# Mutating a minibinder against a ribosomal protein acetyltransferase

The target, [ribosomal protein bS18]-alanine N-acetyltransferase from Acetobacteraceae: MNTGAIPATVANACALLLARIHAAAFPVSHQWDAKAMETLLAMPGVSVLLADETAEGGDAPGFIMVRVMADEAEILTFAVTPAVRRRGIGRDLLARSMAEMARAGVQTVFLEVARDNAPALALYHSAGFEQVGLRRNYYPDGMDACVMRREI

The starting 65-residue binder: MRRRGFLKLLANREAFERYVARFMEATEAGEDYEFDEEDEGLSPEDREALLRLFALVSRVLREQQ

Co-folded model of the target and the binder:
Amino acid sequence: MNTGAIPATVANACALLLARIHAAAFPVSHQWDAKAMETLLAMPGVSVLLADETAEGGDAPGFIMVRVMADEAEILTFAVTPAVRRRGIGRDLLARSMAEMARAGVQTVFLEVARDNAPALALYHSAGFEQVGLRRNYYPDGMDACVMRREI
Amino acid sequence: MRRRGFLKLLANREAFERYVARFMEATEAGEDYEFDEEDEGLSPEDREALLRLFALVSRVLREQQ
């Protein structure tokens, strides 16, 4: 609900921040722009957890966006910039987000991930997710998505 | 070893808008942001995370303007 209206510039700034991180993390055809981020941020049940390891006043190095609906949740997108990927930021973000979802009463978490994204698949498997489906031609470039699920 | 901080984007949109506006006003005045009585339920951890989020958002806003 937008009753007290986030000023357009504030909402735009949040969306721009997320879009910048997303653009650094994904192939062009998989990227979400600032308008898409603004729309998602306005949806009921959506929240974002940002990693804060910027050493020089730049953008945050990663974020995870989730949507909670009763006892289920979906990881909508999960982006970590290439410059810091091998520092465990992704694992820490995922673990923190899963803990917060569990405290909110979530029992099942779903996500989609590009079938050729071996690092993300490995991370999700190590975090207890398992593949439960495949969505063909899910991405604009024709890439399939693995549907993954974890009980928490 | 550098400790990773985590920032949480507020689910309460009305509070978020109020905080950002006040943070920007305080910053322009060269003052520290002060949480009011309505915010007494916020933990110290949540307050710290919000201030860092406000700083990131303000930086992006200044870049756009």
């Amino acid at each position: 609900m937008n009753t007290g209206a986030i000023p357009a510039t504030v909402a735009n700034a949040c969306a721009l921040l997320l879009a910048r991180i997303h653009a650094a993390a994904f192939p062009v055809s998989h990227q979400w722009d600032a308008k898409a981020m603004e729309t998602l941020l306005a949806m009921p049940g959506v929240s974002v957890l940002l990693a804060d390891e910027t050493a020089e006043g730049g953008d945050a190095p990663g974020f995870i966006m989730v949507r909670v609906m009763a006892d289920e949740a979906e990881i909508l997108t999960f982006a970590v910039t290439p410059a810091v990927r091998r520092r465990g930021i992704g694992r820490d973000l995922l673990a923190r987000s899963m803990a917060e979802m569990a405290r909110a009463g979530v029992q099942t978490v779903f996500l989609e991930v590009a079938r050729d994204n071996a690092p993300a698949l490995a991370l999700y498997h190590s975090a207890g997710f398992e593949q439960v489906g495949l969505r063909r031609n899910y991405y604009p470039d024709g890439m399939d998505a693995c549907v993954m699920r974890r009980e928490i | 070893m550098r400790r990773r901080g985590f920032l949480k984007l507020l689910a309460n949109r009305e509070a978020f808008e109020r905080y950002v506006a006040r943070f920007m006003e305080a910053t322009e005045a060269g003052e520290d942001y002060e949480f009011d009585e309505e915010d007494e339920g916020l933990s110290p951890e949540d307050r710290e995370a919000l201030l860092r989020l406000f700083a990131l958002v303000s930086r992006v806003l200044r870049e756009q303007q």

The target site combines a nonpolar stretch of strand (Val46 to Ala51), helical residues such as Val10, Cys14 and Leu17, and charged residues including Arg20, Asp52, Glu53, Asp92, Arg96 and Glu100.

Every structure and outcome here is computed, not measured. Each variant mutates the incumbent, the best binder so far. Initially that is the starting design, which has no reliable pose on the target.

## Variant 1

True or false: mutating aspartate 36 to proline and glutamate 40 to alanine strengthens binding.

Prediction: False; binding is essentially unchanged. Removing these acidic loop side chains leaves the binder without a dependable pose, so the starting design stays.

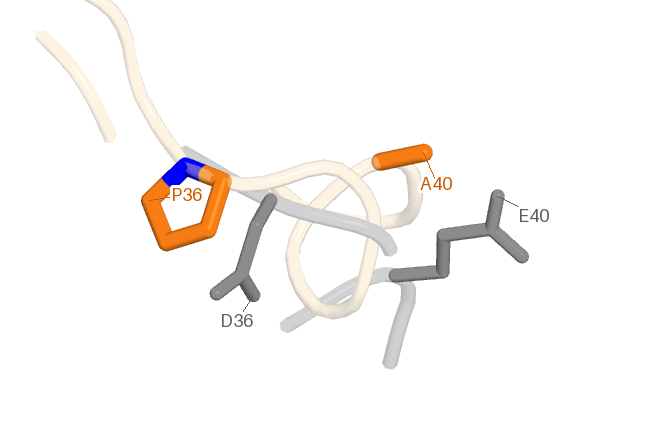
Aspartate 36 to proline and glutamate 40 to alanine, with old side chains gray, new ones orange and target residues blue, though none is close enough to draw here. These views use one predicted model apiece and draw its polar contacts as dashes; a bond that most other predictions lack is treated as absent in the text.

## Variant 2

Would changing arginine 4 to leucine, leucine 7 to phenylalanine, arginine 13 to glutamine and leucine 61 to valine give a better binder?

Prediction: No, an equivalent one. The pose remains uncertain, leaving no contacts to interpret, and the mutations are dropped.

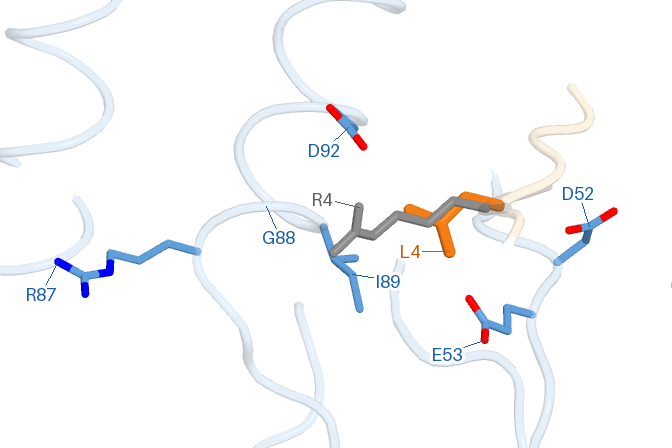
Arginine 4 to leucine, near target Glu53, Ile89 and Asp92.

## Variant 3

How would phenylalanine 6 to tyrosine, leucine 7 to alanine and arginine 13 to glutamine change the interaction?

Prediction: They would strengthen it greatly, and all are kept. A defined pose appears. In the binder's strand, Tyr6 lies against target Leu49, Ala51, Leu93 and Arg96 and hydrogen-bonds to target Asp92, plausibly using its new hydroxyl. Binder Ala7 pairs backbones with target Leu50. Binder Gln13 makes no lasting contact, so the strand mutations probably matter most, though neither is tested alone.

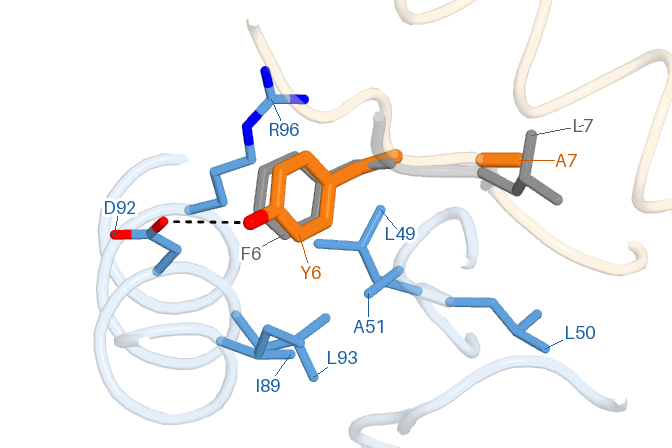
Phenylalanine 6 to tyrosine and leucine 7 to alanine, with target Leu49, Leu50 and Asp92.

## Variant 4

How do leucine 53 to aspartate, leucine 56 to isoleucine and leucine 61 to valine affect the favourability of binding?

Prediction: It falls steeply, and the pose becomes unreliable. In the incumbent, these second-helix leucines touch target Leu50, Leu17 and the patch from Ala8 to Ala13, respectively. A charge facing Leu50 is a likely problem, but any of the three could contribute.

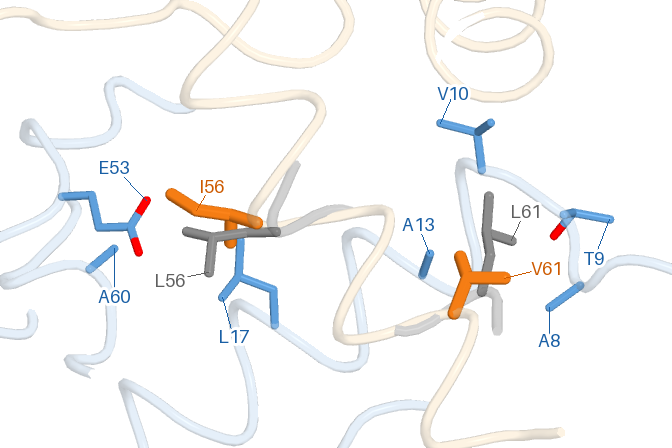
Leucine 61 to valine and leucine 56 to isoleucine, with target Val10, Ala13 and Leu17.

## Variant 5

For tighter binding, is a variant with lysine 8 to arginine, phenylalanine 16 to methionine, glutamate 25 to alanine and leucine 56 to arginine worth synthesizing?

Prediction: Yes, it likely binds better, and it becomes the incumbent. Binder Arg56 retains leucine's contact with target Leu17 while adding a salt bridge to target Asp52 and hydrogen bonds to the target's Gly58 and Asp59 backbone. Its long stem and charged tip seem suited to this mixed surface. Binder Arg8 preserves the bridge to target Glu100, Met16 only grazes target Val10 and Cys14, and Ala25 stays clear. Binder Arg2 and Arg4 also gain salt bridges, so credit is hard to assign.

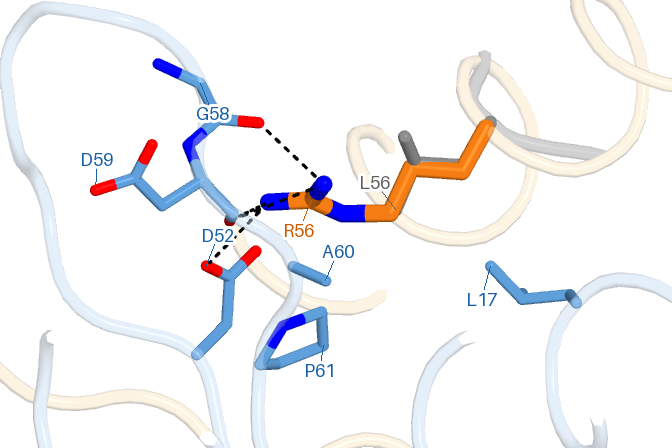
Leucine 56 to arginine, with target Leu17, Asp52, Gly58 and Asp59.

## Variant 6

Are glycine 5 to valine, alanine 7 to histidine and arginine 8 to glutamate bad news for binding?

Prediction: Yes, binding suffers badly. The pose shifts: binder residue 5 loses its backbone bond to target Asp52, and residue 7 pairs with target Val48 instead of Leu50. The charge reversal removes the bridge to target Glu100 and may help displace the strand.

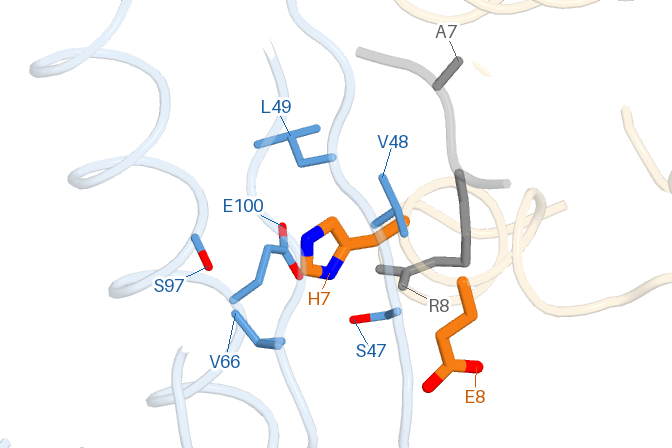
Alanine 7 to histidine and arginine 8 to glutamate near target Val48 and Glu100, with the old binder overlaid on the new pose.

## Variant 7

True or false: changing arginines 3, 4 and 52 to lysine and arginine 8 to asparagine strengthens binding.

Prediction: False; binding weakens. In a shifted pose, binder residue 4 loses its bridges to target Glu53 and Asp92, residue 8 its bridge to target Glu100, and residue 52 its bridge to target Asp52. Lysine keeps the charge but offers fewer hydrogen bonds than arginine, which may contribute.

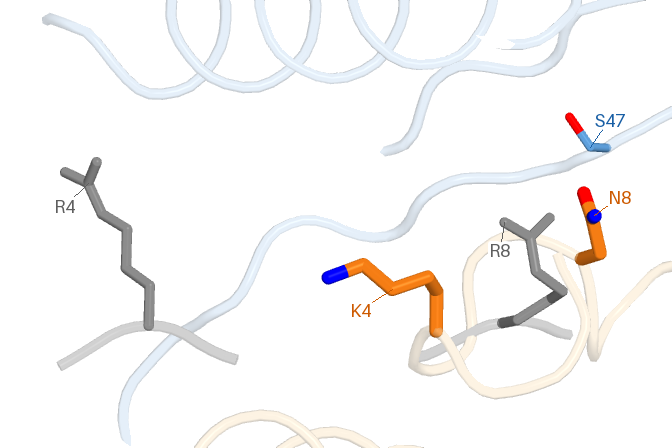
Arginine 4 to lysine and arginine 8 to asparagine, with target Ser47 and the old binder overlaid on the new pose.

## Variant 8

Would methionine 1 to glycine and glycine 5 to histidine give a better binder?

Prediction: No, a much worse one. Binder residue 1 has no stable contact either way, and His5 keeps the backbone bond to target Asp52. Yet binder Leu53 loses target Leu50, and binder Asp46 its bridge to target Arg96. Perhaps a side chain at position 5 keeps the second helix from settling.

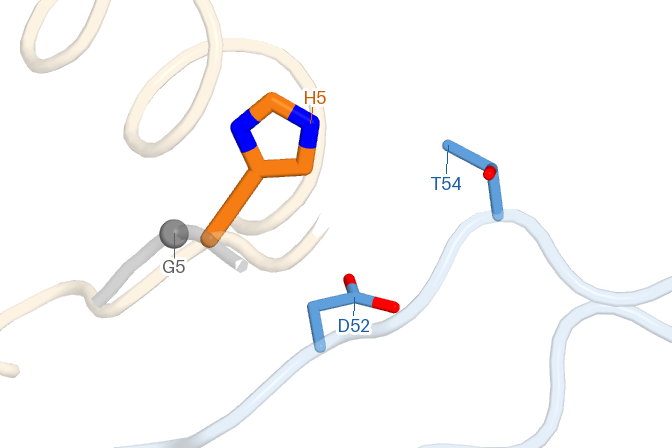
Glycine 5 to histidine, with target Asp52 and Thr54.

## Variant 9

How would arginine 2 to lysine, alanine 11 to glutamine and glutamate 48 to glutamine change the interaction?

Prediction: They likely wouldn't, and the incumbent stays. Binder Gln11 gains hydrogen bonds to the target backbone at Leu41, Met43 and Val46, while Lys2 gives up the bridge to target Glu53. Binder residue 48 remains marginal. These effects may cancel, or each may matter little.

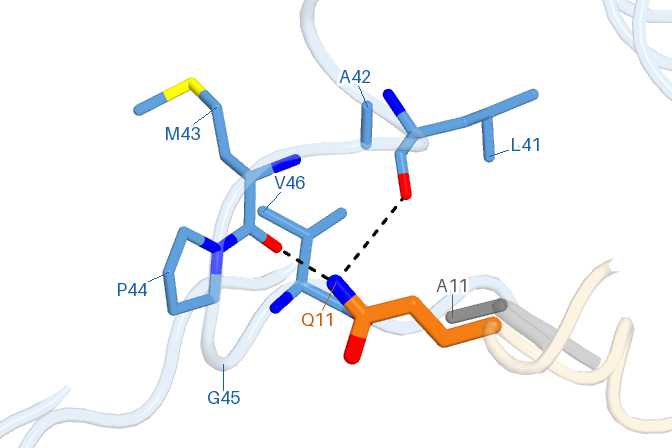
Alanine 11 to glutamine, with target Leu41, Met43 and Val46.

## Variant 10

How do arginine 2 to histidine, glycine 5 to serine, leucine 53 to isoleucine and valine 57 to isoleucine affect the favourability of binding?

Prediction: It drops sharply. Binder residues 2 and 4 lose their bridges to target Glu53, though His2 hydrogen-bonds to it. Binder Ser5, Ile53 and Ile57 keep their partners, target Asp52, Leu50 and Cys14. The contacts hardly explain so large a drop, but glycine 5 is again among the residues replaced.

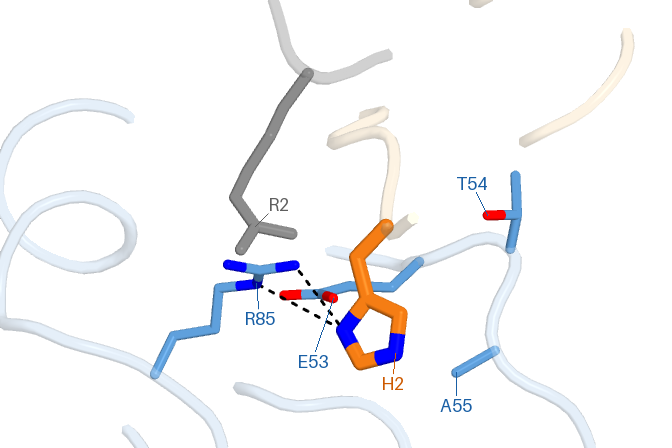
Arginine 2 to histidine near target Glu53, with the old binder overlaid on the new pose.

## Variant 11

For tighter binding, is a variant with arginine 8 to isoleucine, glutamate 17 to alanine, aspartate 46 to glutamate and alanine 49 to leucine worth making?

Prediction: No, it probably binds far worse. Binder Ile8 cannot bridge to target Glu100, and Glu46, though still acidic, loses target Arg96. Binder Ala17 still touches target Val10. Binder Leu49 presses on target Asp52, and its bulk may be why binder Leu53 leaves target Leu50.

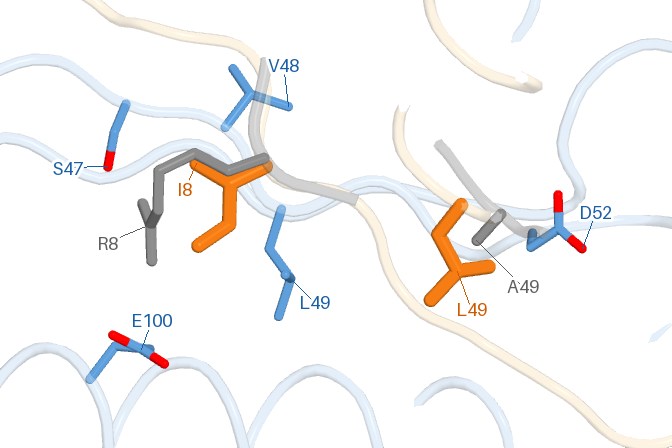
Arginine 8 to isoleucine and alanine 49 to leucine, with target Asp52 and Glu100.

## Variant 12

Do glycine 5 to arginine, alanine 7 to valine and glutamate 63 to tyrosine spell trouble for binding?

Prediction: Yes, serious trouble. The backbone bonds survive, but binder Val7 now touches target Leu50 while binder Leu53 loses it, suggesting crowding. Binder Tyr63 forfeits the bridge to target Arg20, and binder Asp46 separates from target Arg96.

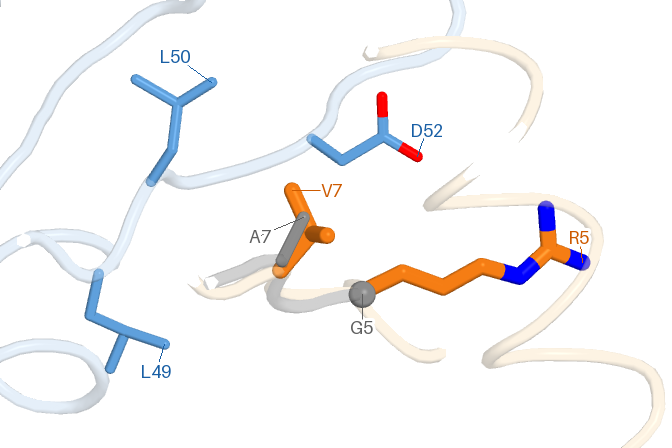
Alanine 7 to valine and glycine 5 to arginine, with target Leu50 and Asp52.

## Variant 13

True or false: arginine 3 to tyrosine, alanine 49 to glutamine and leucine 53 to tyrosine strengthen binding.

Prediction: False; binding is far weaker, with no trustworthy pose. Binder residues 3 and 49 only brush the target in the incumbent, so suspicion falls on residue 53, where tyrosine may fit poorly against target Leu50.

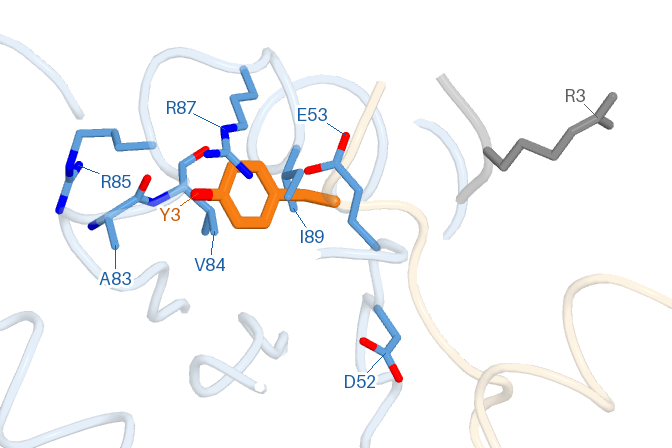
Arginine 3 to tyrosine near target Asp52 and Glu53, with the variant overlaid on the incumbent's pose.

## Variant 14

Would arginine 4 to tyrosine and arginine 56 to glutamine give a better binder?

Prediction: No, a worse one. Binder Tyr4 still rests on target Glu53 and Ile89, and Gln56 on target Leu17, but their salt bridges to target Glu53, Asp92 and Asp52 are gone. This acidic region appears to favor positive partners.

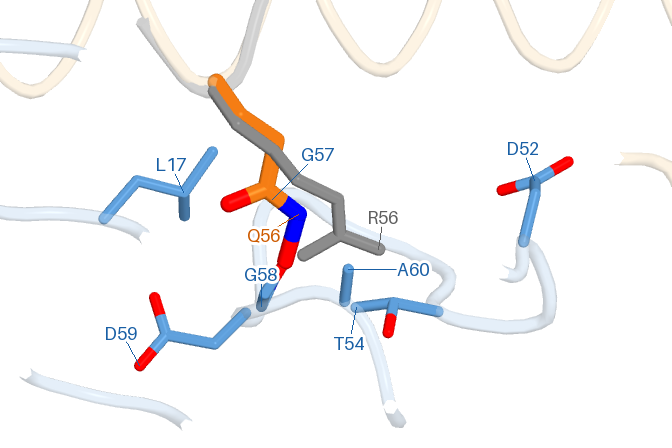
Arginine 56 to glutamine, with target Leu17, Asp52 and Gly58.

## Variant 15

How would glutamate 48 to lysine and glutamine 64 to tyrosine change the interaction?

Prediction: They would weaken it greatly. Binder residue 64 trades a hydrogen bond to target Asn12 and contact with target Leu16 for packing on target Ala5, Ile6 and Pro7. Binder Lys48 just skims target Asp52. The trade may be poor, although the charge reversal could also hurt.

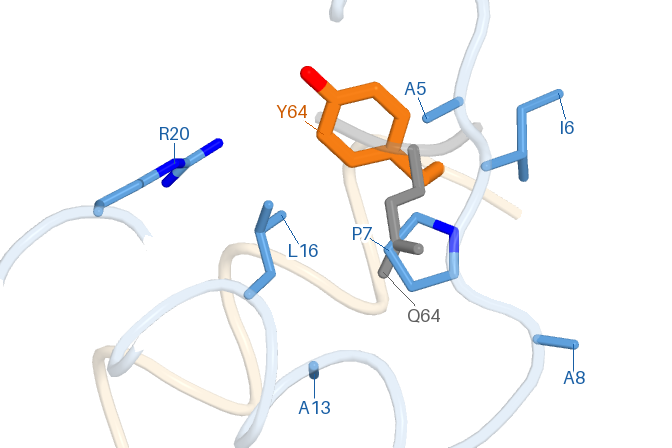
Glutamine 64 to tyrosine, with target Ala5, Ile6, Pro7 and Leu16.

## Variant 16

How do leucine 10 to glutamate and tyrosine 19 to lysine affect the favourability of binding?

Prediction: It goes up, and both mutations are kept. Neither position holds a contact with the target before or after. Elsewhere, binder Ala49 settles against target Asp52 and binder Arg2 loses its bridge to target Glu53. The contacts do not explain the gain; charged residues may simply suit these positions in the binder's fold.

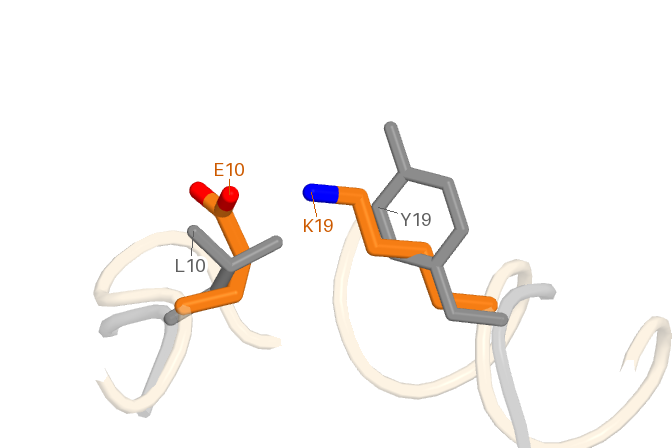
Leucine 10 to glutamate and tyrosine 19 to lysine, with no target residue near enough to draw.

## Variant 17

For tighter binding, is a variant with tyrosine 6 to methionine, leucine 61 to tryptophan and glutamate 63 to tyrosine worth synthesizing?

Prediction: No, it probably binds far worse, and the pose becomes uncertain. Binder Met6 lacks the ring and the hydroxyl that reaches target Asp92, Trp61 may be too large for the patch around target Ala13, and Tyr63 cannot form a salt bridge with target Arg20.

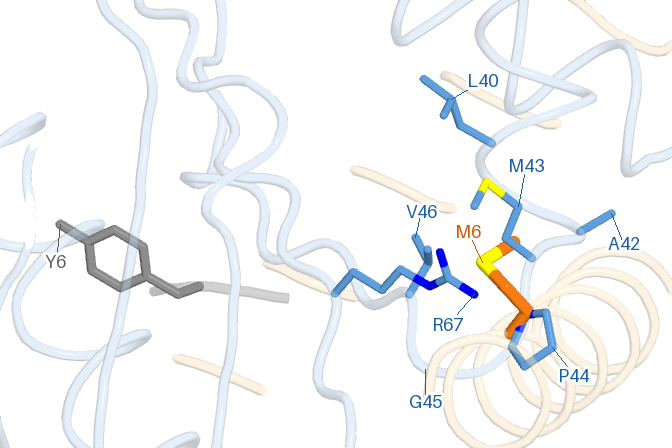
Tyrosine 6 to methionine near target Leu40, Met43 and Val46, with the variant overlaid on the incumbent's pose.

## What this target wants

The best design is variant 16, which also carries the mutations of variants 3 and 5. It has a confident modelled interface and is predicted to bind far better than the start.

Its sequence: MRRRGYARLEANQEAMERKVARFMAATEAGEDYEFDEEDEGLSPEDREALLRLFARVSRVLREQQ

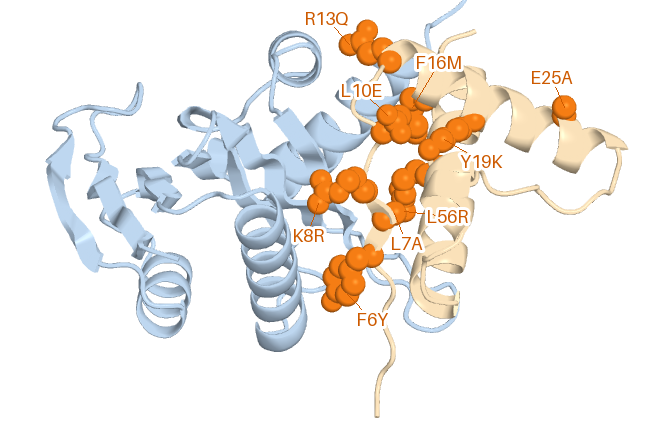
The final complex, with the target pale blue, the binder pale orange and side chains that differ from the start as orange spheres.

The predictions favor a binder strand that pairs with the target's, through backbone bonds from binder Gly5, Ala7 and Leu9 to target Asp52, Leu50 and Val48. Positions 5 and 7 appear to need small residues, and position 6 a tyrosine that packs while bonding to target Asp92.

They also favor medium-sized nonpolar side chains along the binder's helices: Leu53 on target Leu50, Val57 and Met16 on target Cys14, and Val60 and Leu61 around target Ala13, with Gln64 beside target Leu16.

Around this core, they favor complementary charges: binder Arg8 with target Glu100, Arg52 with target Asp52, Asp46 with target Arg96, and Glu63 with target Arg20. Arginine also seems preferred at binder positions 4 and 56, although the final model shows no salt bridge from either.

The changes to avoid, judging from mutations made in groups, are adding bulk at positions 5 and 7, replacing Tyr6, Leu53 or Leu61, and removing charges that face opposite ones around the core.